Researcher: This site mixes hydrophobic side chains with lysine, arginine and glutamate, mostly on helices. How does an antibody cover the greasy parts while accommodating the charges between them? The target is an ArnR1-like winged helix-turn-helix domain-containing protein from the TACK group, possibly just one domain of it.

Target sequence: MWWRLLKFKRSYYEIIYDILRFCVKPRRISGIAQHCNLNTVNAKKYLEELTRKGLIKKIDDSYITSEKGFEYLKAFEEFYRLLFA

Starting antibody Fv: VH: DVQLQESGPSLVKPSQTLSLTCSVTGDSVTSKSRSWIRKFPGNRLEYMGYVKSDGGTVYNPSLKSRISITRDTSKNQYYLDLNSVTTEDTATYYCANYNLDYWGQGTLVTVSA VL: DIVLTQSPATLSVTPGNSVSLSCRASQSVSFFLHWYQQKSHESPRLLIKFAEYLASGIPSRFSGSGSGTDFTLSINSVETEDFGMYFCQQSFGSIGTFGGGTKLEIK

Predicted structure:
């Protein structure tokens, strides 16, 4: 597909989308880092910021996408649909 | 354990306001968004609206002029007020979490003269 | 308005057989599609969240699939306690909508 060859490196907002999408089911930091292609240091930084903004919740040693996090996912998908569809 | 229980009148007259209470136990009413859903005769479900943890509300556009969802944190309850009811508002009313993972038992409200 | 169309309206099955229930959305709801079971005189019970994730305490004979507009609930080896109503619900819109339901009954 030609449009896939125009893909750039992930923006900050795409990385947030990947994390929140993966954490629809409870996930541990090591799984998040692996799935989202992040090193553990960067994954921890994203998760701390997302927790502080209320986009993700930490429960015990797992992370799960919050109500506000689902709003981000929907808004991001609508933005992508408008921009790239 | 978290529980949600509806209470209120089972019979309401047309043009009156239907008022229901959801009592929350095992959790704070503000810990998550809380919703009201109704099931009409004939198995049609309608999501009526919800109150967010911050107190903001989101209502079904079909009800926006008639519906109010409020809460009282000191009683750990949230409420449904539906104004100007008609017989078409006859339904089983449920309180539930916003993502519908837990539901109350439901209460049948009949709107009849 | 996002309309969810469930088919068939009624599905008769002998216990032990497998079934699939369909939910079709009038526009894409991405993965924001959920399935509920409601038995007579009971509240709805969440079965599948986000198209494919089994809710807590739900038997593994239930599974979900699909994305966008076409979704399927599958019940492998139906048991007698599975008979009742099944609803899909989308949460992509600001207010969710429900399908009209599929009645699963004994053949």
């Amino acid at each position: 597909m030609w449009w896939r060859l125009l893909k750039f490196k992930r923006s900050y907002y795409e990385i947030i989308y990947d994390i929140l999408r993966f954490c629809v089911k409870p996930r541990r930091i090591s799984g998040i880092a692996q799935h989202c292609n992040l090193n553990t240091v960067n994954a921890k930084k994203y998760l701390e910021e997302l927790t502080r903004k209320g986009l993700i919740k930490k429960i015990d040693d797992s992370y799960i996408t919050s109500e506000k996090g689902f709003e981000y996912l929907k808004a991001f998908e609508e933005f992508y649909r408008l921009l790239f569809a | 354990d978290v529980q949600l229980q509806e209470s209120g009148p089972s019979l309401v007259k047309p043009s009156q306001t239907l008022s229901l209470t959801c009592s929350v136990t095992g959790d704070s009413v503000t810990s998550k968004s809380r919703s009201w859903i109704r099931k009409f005769p004939g198995n049609r479900l309608e999501y009526m609206g919800y109150v967010k943890s911050d107190g903001g509300t989101v209502y079904n556009p079909s009800l926006k002029s008639r519906i109010s969802i409020t809460r009282d944190t000191s009683k750990n309850q949230y409420y449904l007020d539906l104004n100007s009811v008609t017989t078409e508002d006859t339904a089983t009313y449920y309180c539930a979490n916003y993502n519908l993972d837990y539901w109350g038992q439901g209460t049948l409200v009949t709107v009849s003269a | 308005d996002i309309v969810l169309t469930q088919s068939p309206a009624t599905l008769s099955v002998t216990p032990g057989n497998s079934v699939s229930l369909s939910c079709r959305a009038s526009q894409s709801v991405s993965f924001f599609l959920h399935w509920y079971q409601q038995k007579s005189h009971e509240s709805p019970r969440l079965l599948i969240k986000f198209a494919e994730y089994l809710a807590s305490g739900i038997p593994s004979r239930f599974s979900g699939s699909g994305s966008g507009t076409d979704f399927t609930l599958s019940i492998n080896s139906v048991e007698t306690e599975d008979f009742g109503m099944y609803f899909c619900q989308q949460s992509f819109g600001s207010i969710g909508t429900f399908g009209g339901g599929t009645k699963l009954e004994i053949k």

Modeller: Every structure and binding effect here is a model's prediction, and none is an experimental finding. H: and L: mark the binder's heavy and light chains, each numbered sequentially, and unprefixed residues are the target's. Each variant is built on and compared with the incumbent, the best design so far.

At the start, light-chain aromatics lie against Arg21, Val24, Lys25, Phe70 and Lys74. L:Ser30 hydrogen-bonds to Glu77 and L:Ser91 to Lys74, while the heavy chain meets Glu67.

Researcher: What does L:Phe31→Leu do in CDR-L1?

Modeller: The variant is predicted to bind much more weakly. The phenylalanine rests against Arg21 and Val24, and with leucine the complex has no reliable placement. A flat ring probably covers valine and the long arginine side chain in a way that a smaller, branched group cannot.

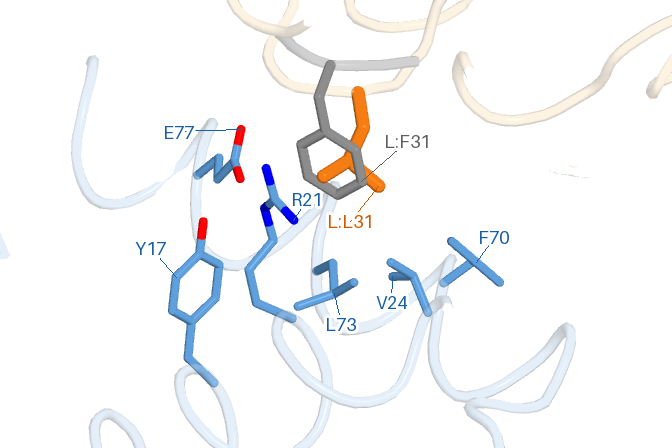
L:Phe31→Leu near Arg21 and Val24, with the old side chain gray, the new one orange and target residues blue. Here and below, any dashes link polar atoms that lie close in one sampled model; a bond that most other predictions lack is treated as absent in the text.

Researcher: And H:Tyr98→Arg in CDR-H3 together with L:Phe92→Asp in CDR-L3?

Modeller: Much weaker binding is predicted. The tyrosine lies against Glu67 and the phenylalanine against Lys74, so the new charges look complementary on paper, yet no dependable pose emerges. Charged groups are costly to strip of water and may not repay the loss of ring contact, though the pair does not show which substitution is responsible.

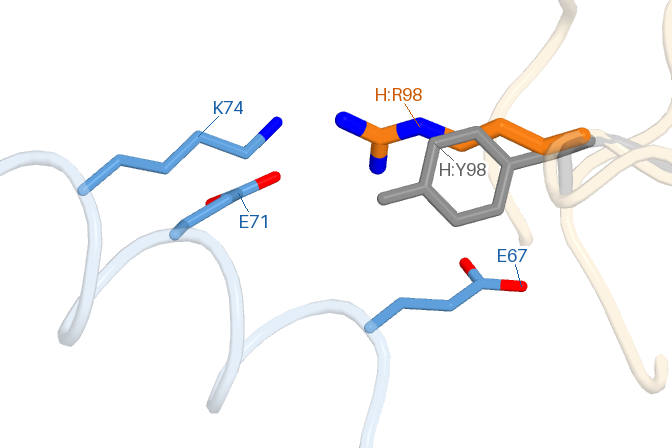
H:Tyr98→Arg overlaid on the incumbent's pose, with Glu67, Glu71 and Lys74.

Researcher: What about L:Phe50→Leu in CDR-L2?

Modeller: It is predicted to bind more weakly. Leucine still touches Val24 and Phe70, as the ring does, and L:Ser30 and L:Phe92 even gain packing against Glu77. I infer that leucine fills this hydrophobic patch less fully and gives up a favorable meeting of aromatic rings.

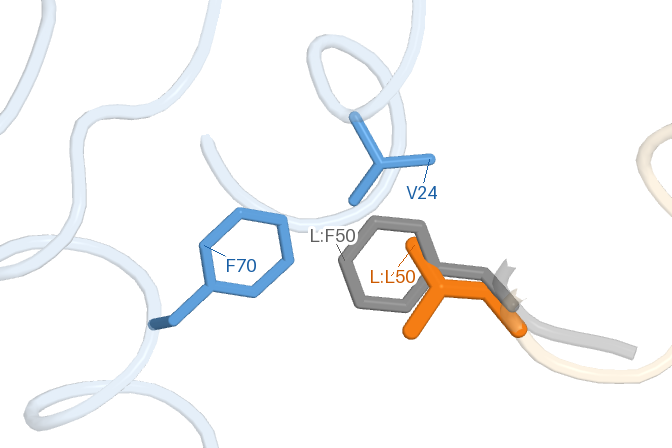
L:Phe50→Leu beside Val24 and Phe70.

Researcher: How does L:Ser91→Asn in CDR-L3 fare?

Modeller: Predicted binding is about the same, so the incumbent stays. The hydrogen bond to Lys74 involves the backbone and survives the exchange. H:Tyr98 gains a hydrogen bond to Lys74, and L:Ser30 and L:Phe92 settle against Glu77, but these extra contacts bring no net benefit.

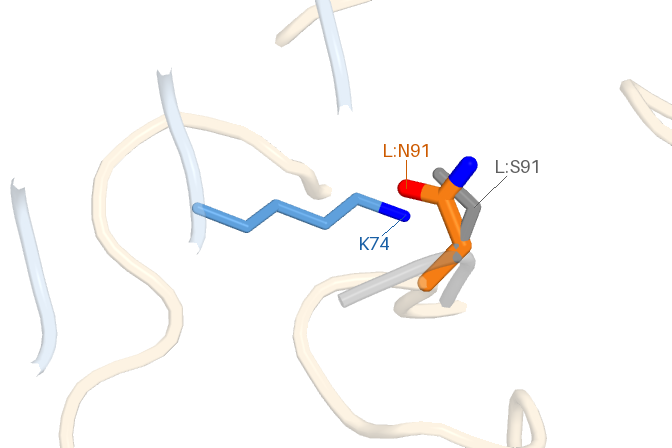
L:Ser91→Asn beside Lys74.

Researcher: And L:Gly93→Ser, along the same loop?

Modeller: The model expects no real change in binding. Both residues only graze Lys74, so the added hydroxyl seems to have little to work with.

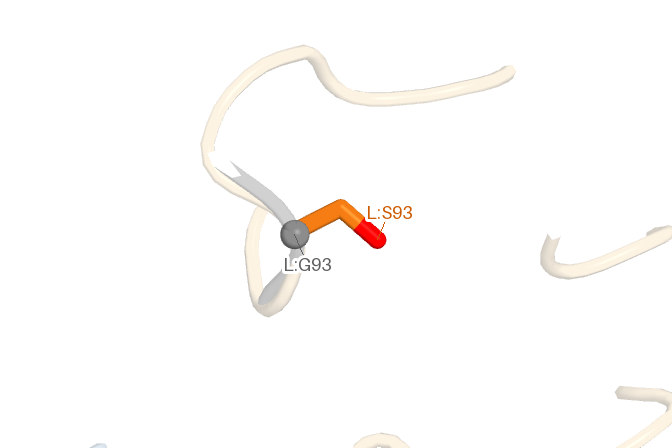
L:Gly93→Ser, with no target residue close enough to draw.

Researcher: What happens with H:Lys32→Arg in CDR-H1?

Modeller: Binding is predicted to stay level. Arginine keeps the positive charge and, like lysine, only skims Glu67. Being near an acid evidently does not guarantee a salt bridge.

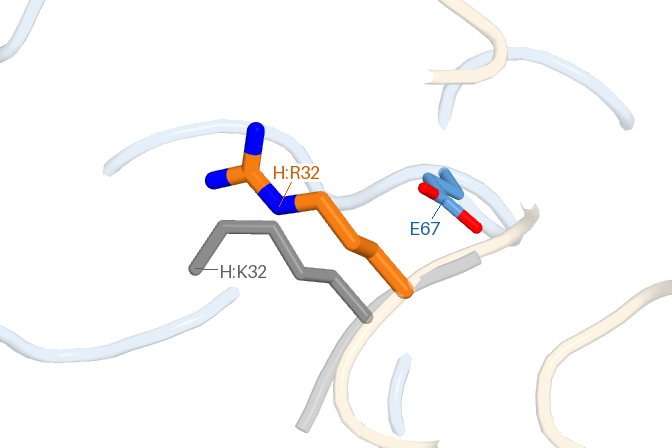
H:Lys32→Arg near Glu67.

Researcher: What about L:Phe50→Met with L:Glu52→Pro, both in CDR-L2?

Modeller: This pair is predicted to bind far more weakly. In the incumbent, the ring covers Val24 and Phe70 and the glutamate brushes Arg21, whereas the variant cannot be placed with confidence. Losing the ring may hurt, as it does with leucine, and proline may distort the loop, but their effects cannot be separated.

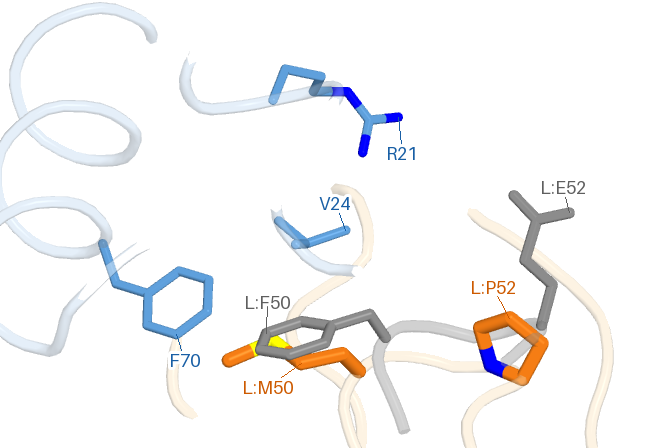
L:Phe50→Met and L:Glu52→Pro with Arg21, Val24 and Phe70.

Researcher: And L:Ser30→Lys in CDR-L1 with L:Tyr53→Leu in CDR-L2?

Modeller: The prediction is much weaker binding. Serine hydrogen-bonds to Glu77 and tyrosine lies across Val24 and Lys25, but after the substitutions the pose is uncertain. Lysine may be too long for the serine's place despite its suitable charge, or leucine may fit poorly.

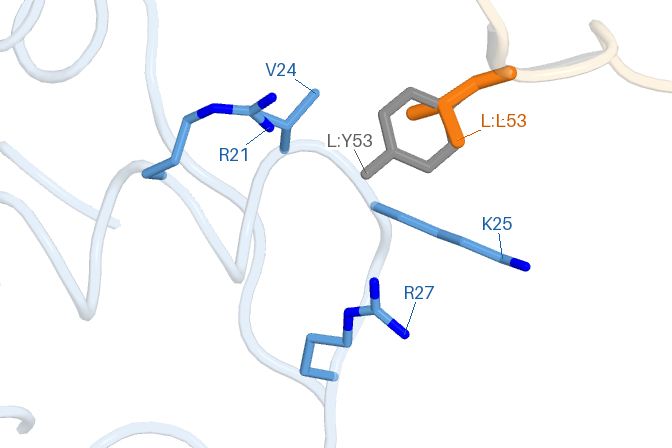
L:Tyr53→Leu overlaid on the incumbent's pose, with Arg21, Val24, Lys25 and Arg27.

Researcher: What follows from H:Ser33→Gly in CDR-H1 plus L:Ala51→Thr in CDR-L2?

Modeller: Predicted binding hardly moves, and neither is kept. Serine engages Glu67 through backbone and side-chain hydrogen bonding, while glycine makes no steady contact. Neither residue at L:51 holds on to the target. The serine's bonds therefore seem dispensable, perhaps because water replaces them, unless threonine compensates indirectly.

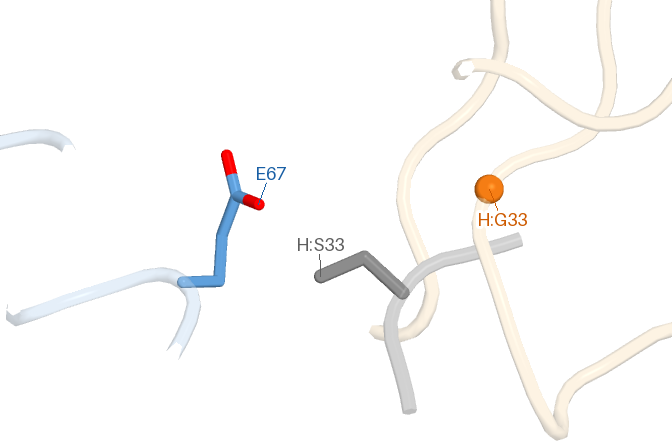
H:Ser33→Gly beside Glu67.

Researcher: What does L:Ser30→Asn do alone?

Modeller: It is predicted to bind far more weakly. The serine's hydrogen bond to Glu77 gives way to a complex with no trustworthy pose. Asparagine can also donate hydrogen bonds, so size or geometry is the likelier problem. That would fit the lysine variant too, and means its leucine need not be at fault.

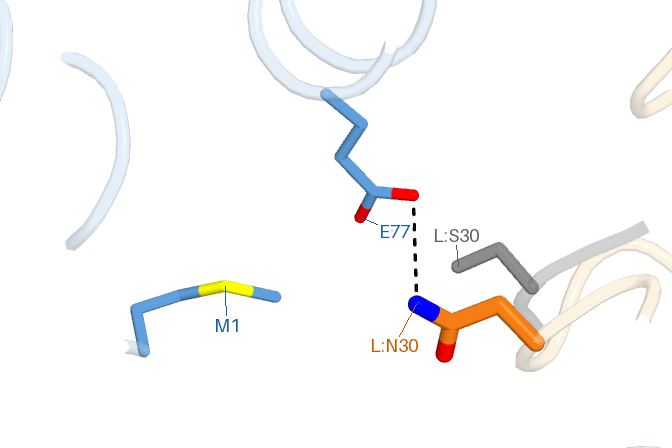
L:Ser30→Asn with Met1 and Glu77.

Researcher: And L:Phe92→Ala?

Modeller: Predicted binding falls sharply. A methyl group replaces the ring that lies along Lys74, and the model finds no settled arrangement. Lysine has a long hydrocarbon stem, which probably needs a broad surface to rest against.

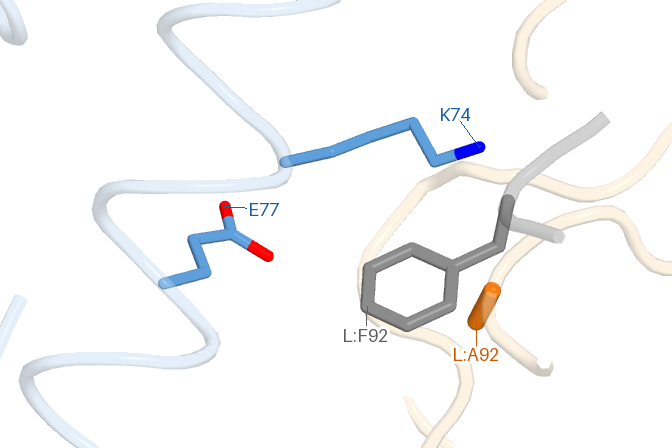
L:Phe92→Ala with Lys74 and Glu77.

Researcher: What about H:Lys32→Gln?

Modeller: This variant is predicted to bind more tightly and becomes the incumbent. Glutamine makes only glancing contact with Glu67, just as lysine and arginine do, so the contacts do not explain the gain. Removing a positive charge might help against a target rich in basic residues, but that is conjecture.

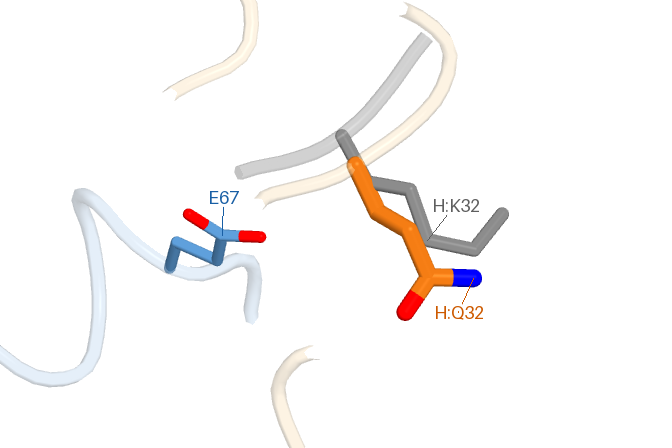
H:Lys32→Gln near Glu67.

Researcher: How do H:Asp101→Glu in CDR-H3 and L:Tyr53→Ile fare together?

Modeller: Tighter binding is predicted, and both join H:Gln32 in the new incumbent. Neither acid at H:101 makes lasting contact with the target. Isoleucine takes over the tyrosine's contacts with Val24 and Lys25, plausibly suiting valine and the lysine stem. A ring is apparently unnecessary here, but neither substitution can take the credit alone.

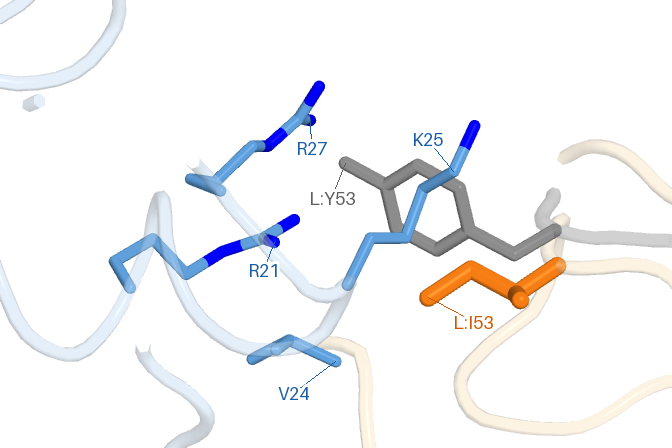
L:Tyr53→Ile with Arg21, Val24, Lys25 and Arg27.

Researcher: And L:Phe92→Trp?

Modeller: The variant is predicted to bind more tightly, so it takes over as incumbent. Tryptophan keeps the packing against Lys74, adds a backbone hydrogen bond to it and extends over Glu77. The larger ring system probably covers more of this helix face, consistent with the loss predicted for alanine.

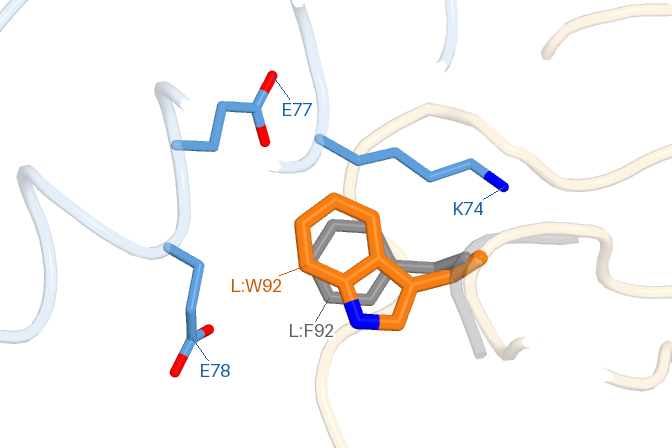
L:Phe92→Trp with Lys74, Glu77 and Glu78.

Researcher: What does H:Ser53→Ala do in CDR-H2?

Modeller: It leaves predicted binding essentially unchanged and is not kept. Neither side chain has a stable contact with the target, so the hydroxyl seems to matter little.

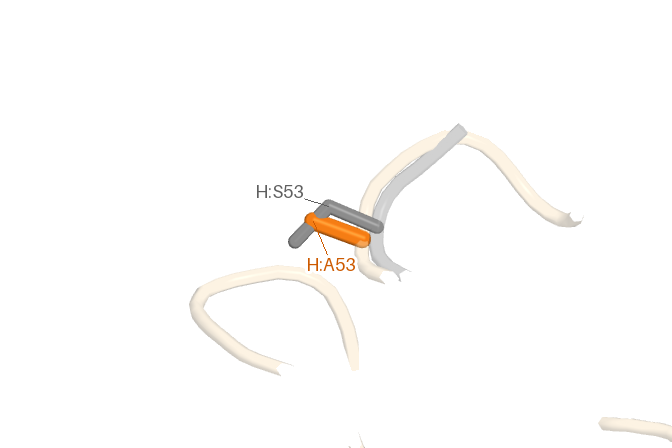
H:Ser53→Ala, with no target residue within drawing range.

Researcher: And L:Trp92→Leu?

Modeller: Much weaker binding is expected. Leucine still reaches Lys74 and Glu77, but the backbone hydrogen bond disappears, and L:Phe32 trades its contact with Phe70 for Leu73. Touching the same residues is evidently not enough, and a broad ring may also help hold the neighboring contacts in place.

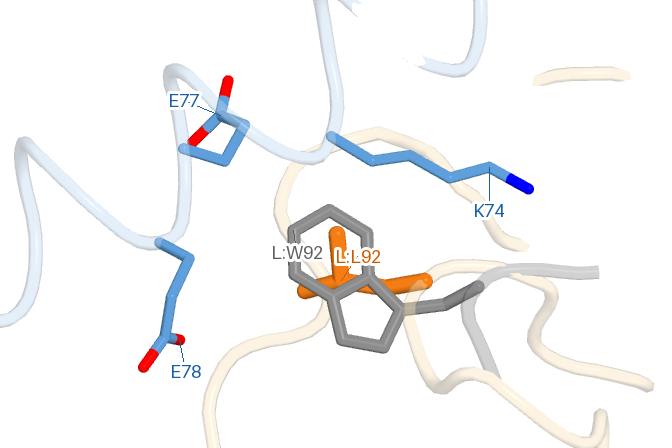
L:Trp92→Leu with Lys74, Glu77 and Glu78.

Researcher: Which design comes out best overall?

Modeller: The one carrying H:Lys32→Gln, H:Asp101→Glu, L:Tyr53→Ile and L:Phe92→Trp. It is predicted to bind much more tightly than the start, with a confidently modelled interface.

Final sequences: VH: DVQLQESGPSLVKPSQTLSLTCSVTGDSVTSQSRSWIRKFPGNRLEYMGYVKSDGGTVYNPSLKSRISITRDTSKNQYYLDLNSVTTEDTATYYCANYNLEYWGQGTLVTVSA VL: DIVLTQSPATLSVTPGNSVSLSCRASQSVSFFLHWYQQKSHESPRLLIKFAEILASGIPSRFSGSGSGTDFTLSINSVETEDFGMYFCQQSWGSIGTFGGGTKLEIK

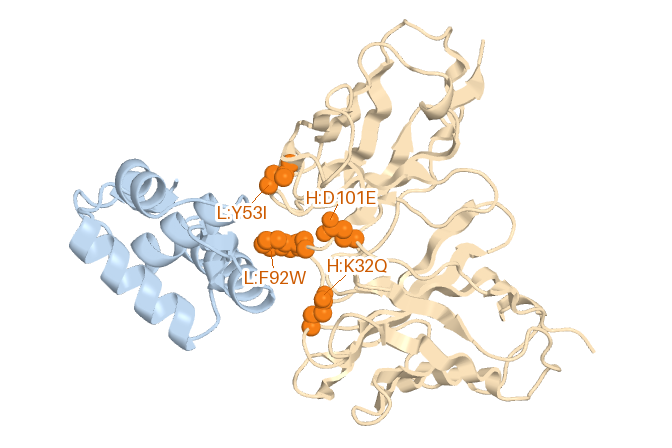
The whole final complex, with the target pale blue, the binder pale orange and side chains that differ from the start as orange spheres.

Researcher: So what does this target want from a binder?

Modeller: The predictions favor broad light-chain rings, even against charged residues. That means phenylalanine at L:31 over Arg21 and Val24, phenylalanine at L:50 over Val24 and Phe70, and tryptophan at L:92 along Lys74 and Glu77. L:Phe32 also lies against Phe70 and Lys74, though it is never varied. They favor a small serine at L:30 for Glu77 and accept isoleucine at L:53, while L:91 keeps its backbone bond to Lys74 with serine or asparagine.

Near Glu67, they prefer neutral glutamine at H:32 to a basic residue. H:Ser33 appears replaceable, and the separate importance of H:Tyr98 is unresolved. They argue against shrinking the rings at L:31, L:50 or L:92, enlarging L:Ser30, or choosing a side chain merely because an opposite charge sits nearby.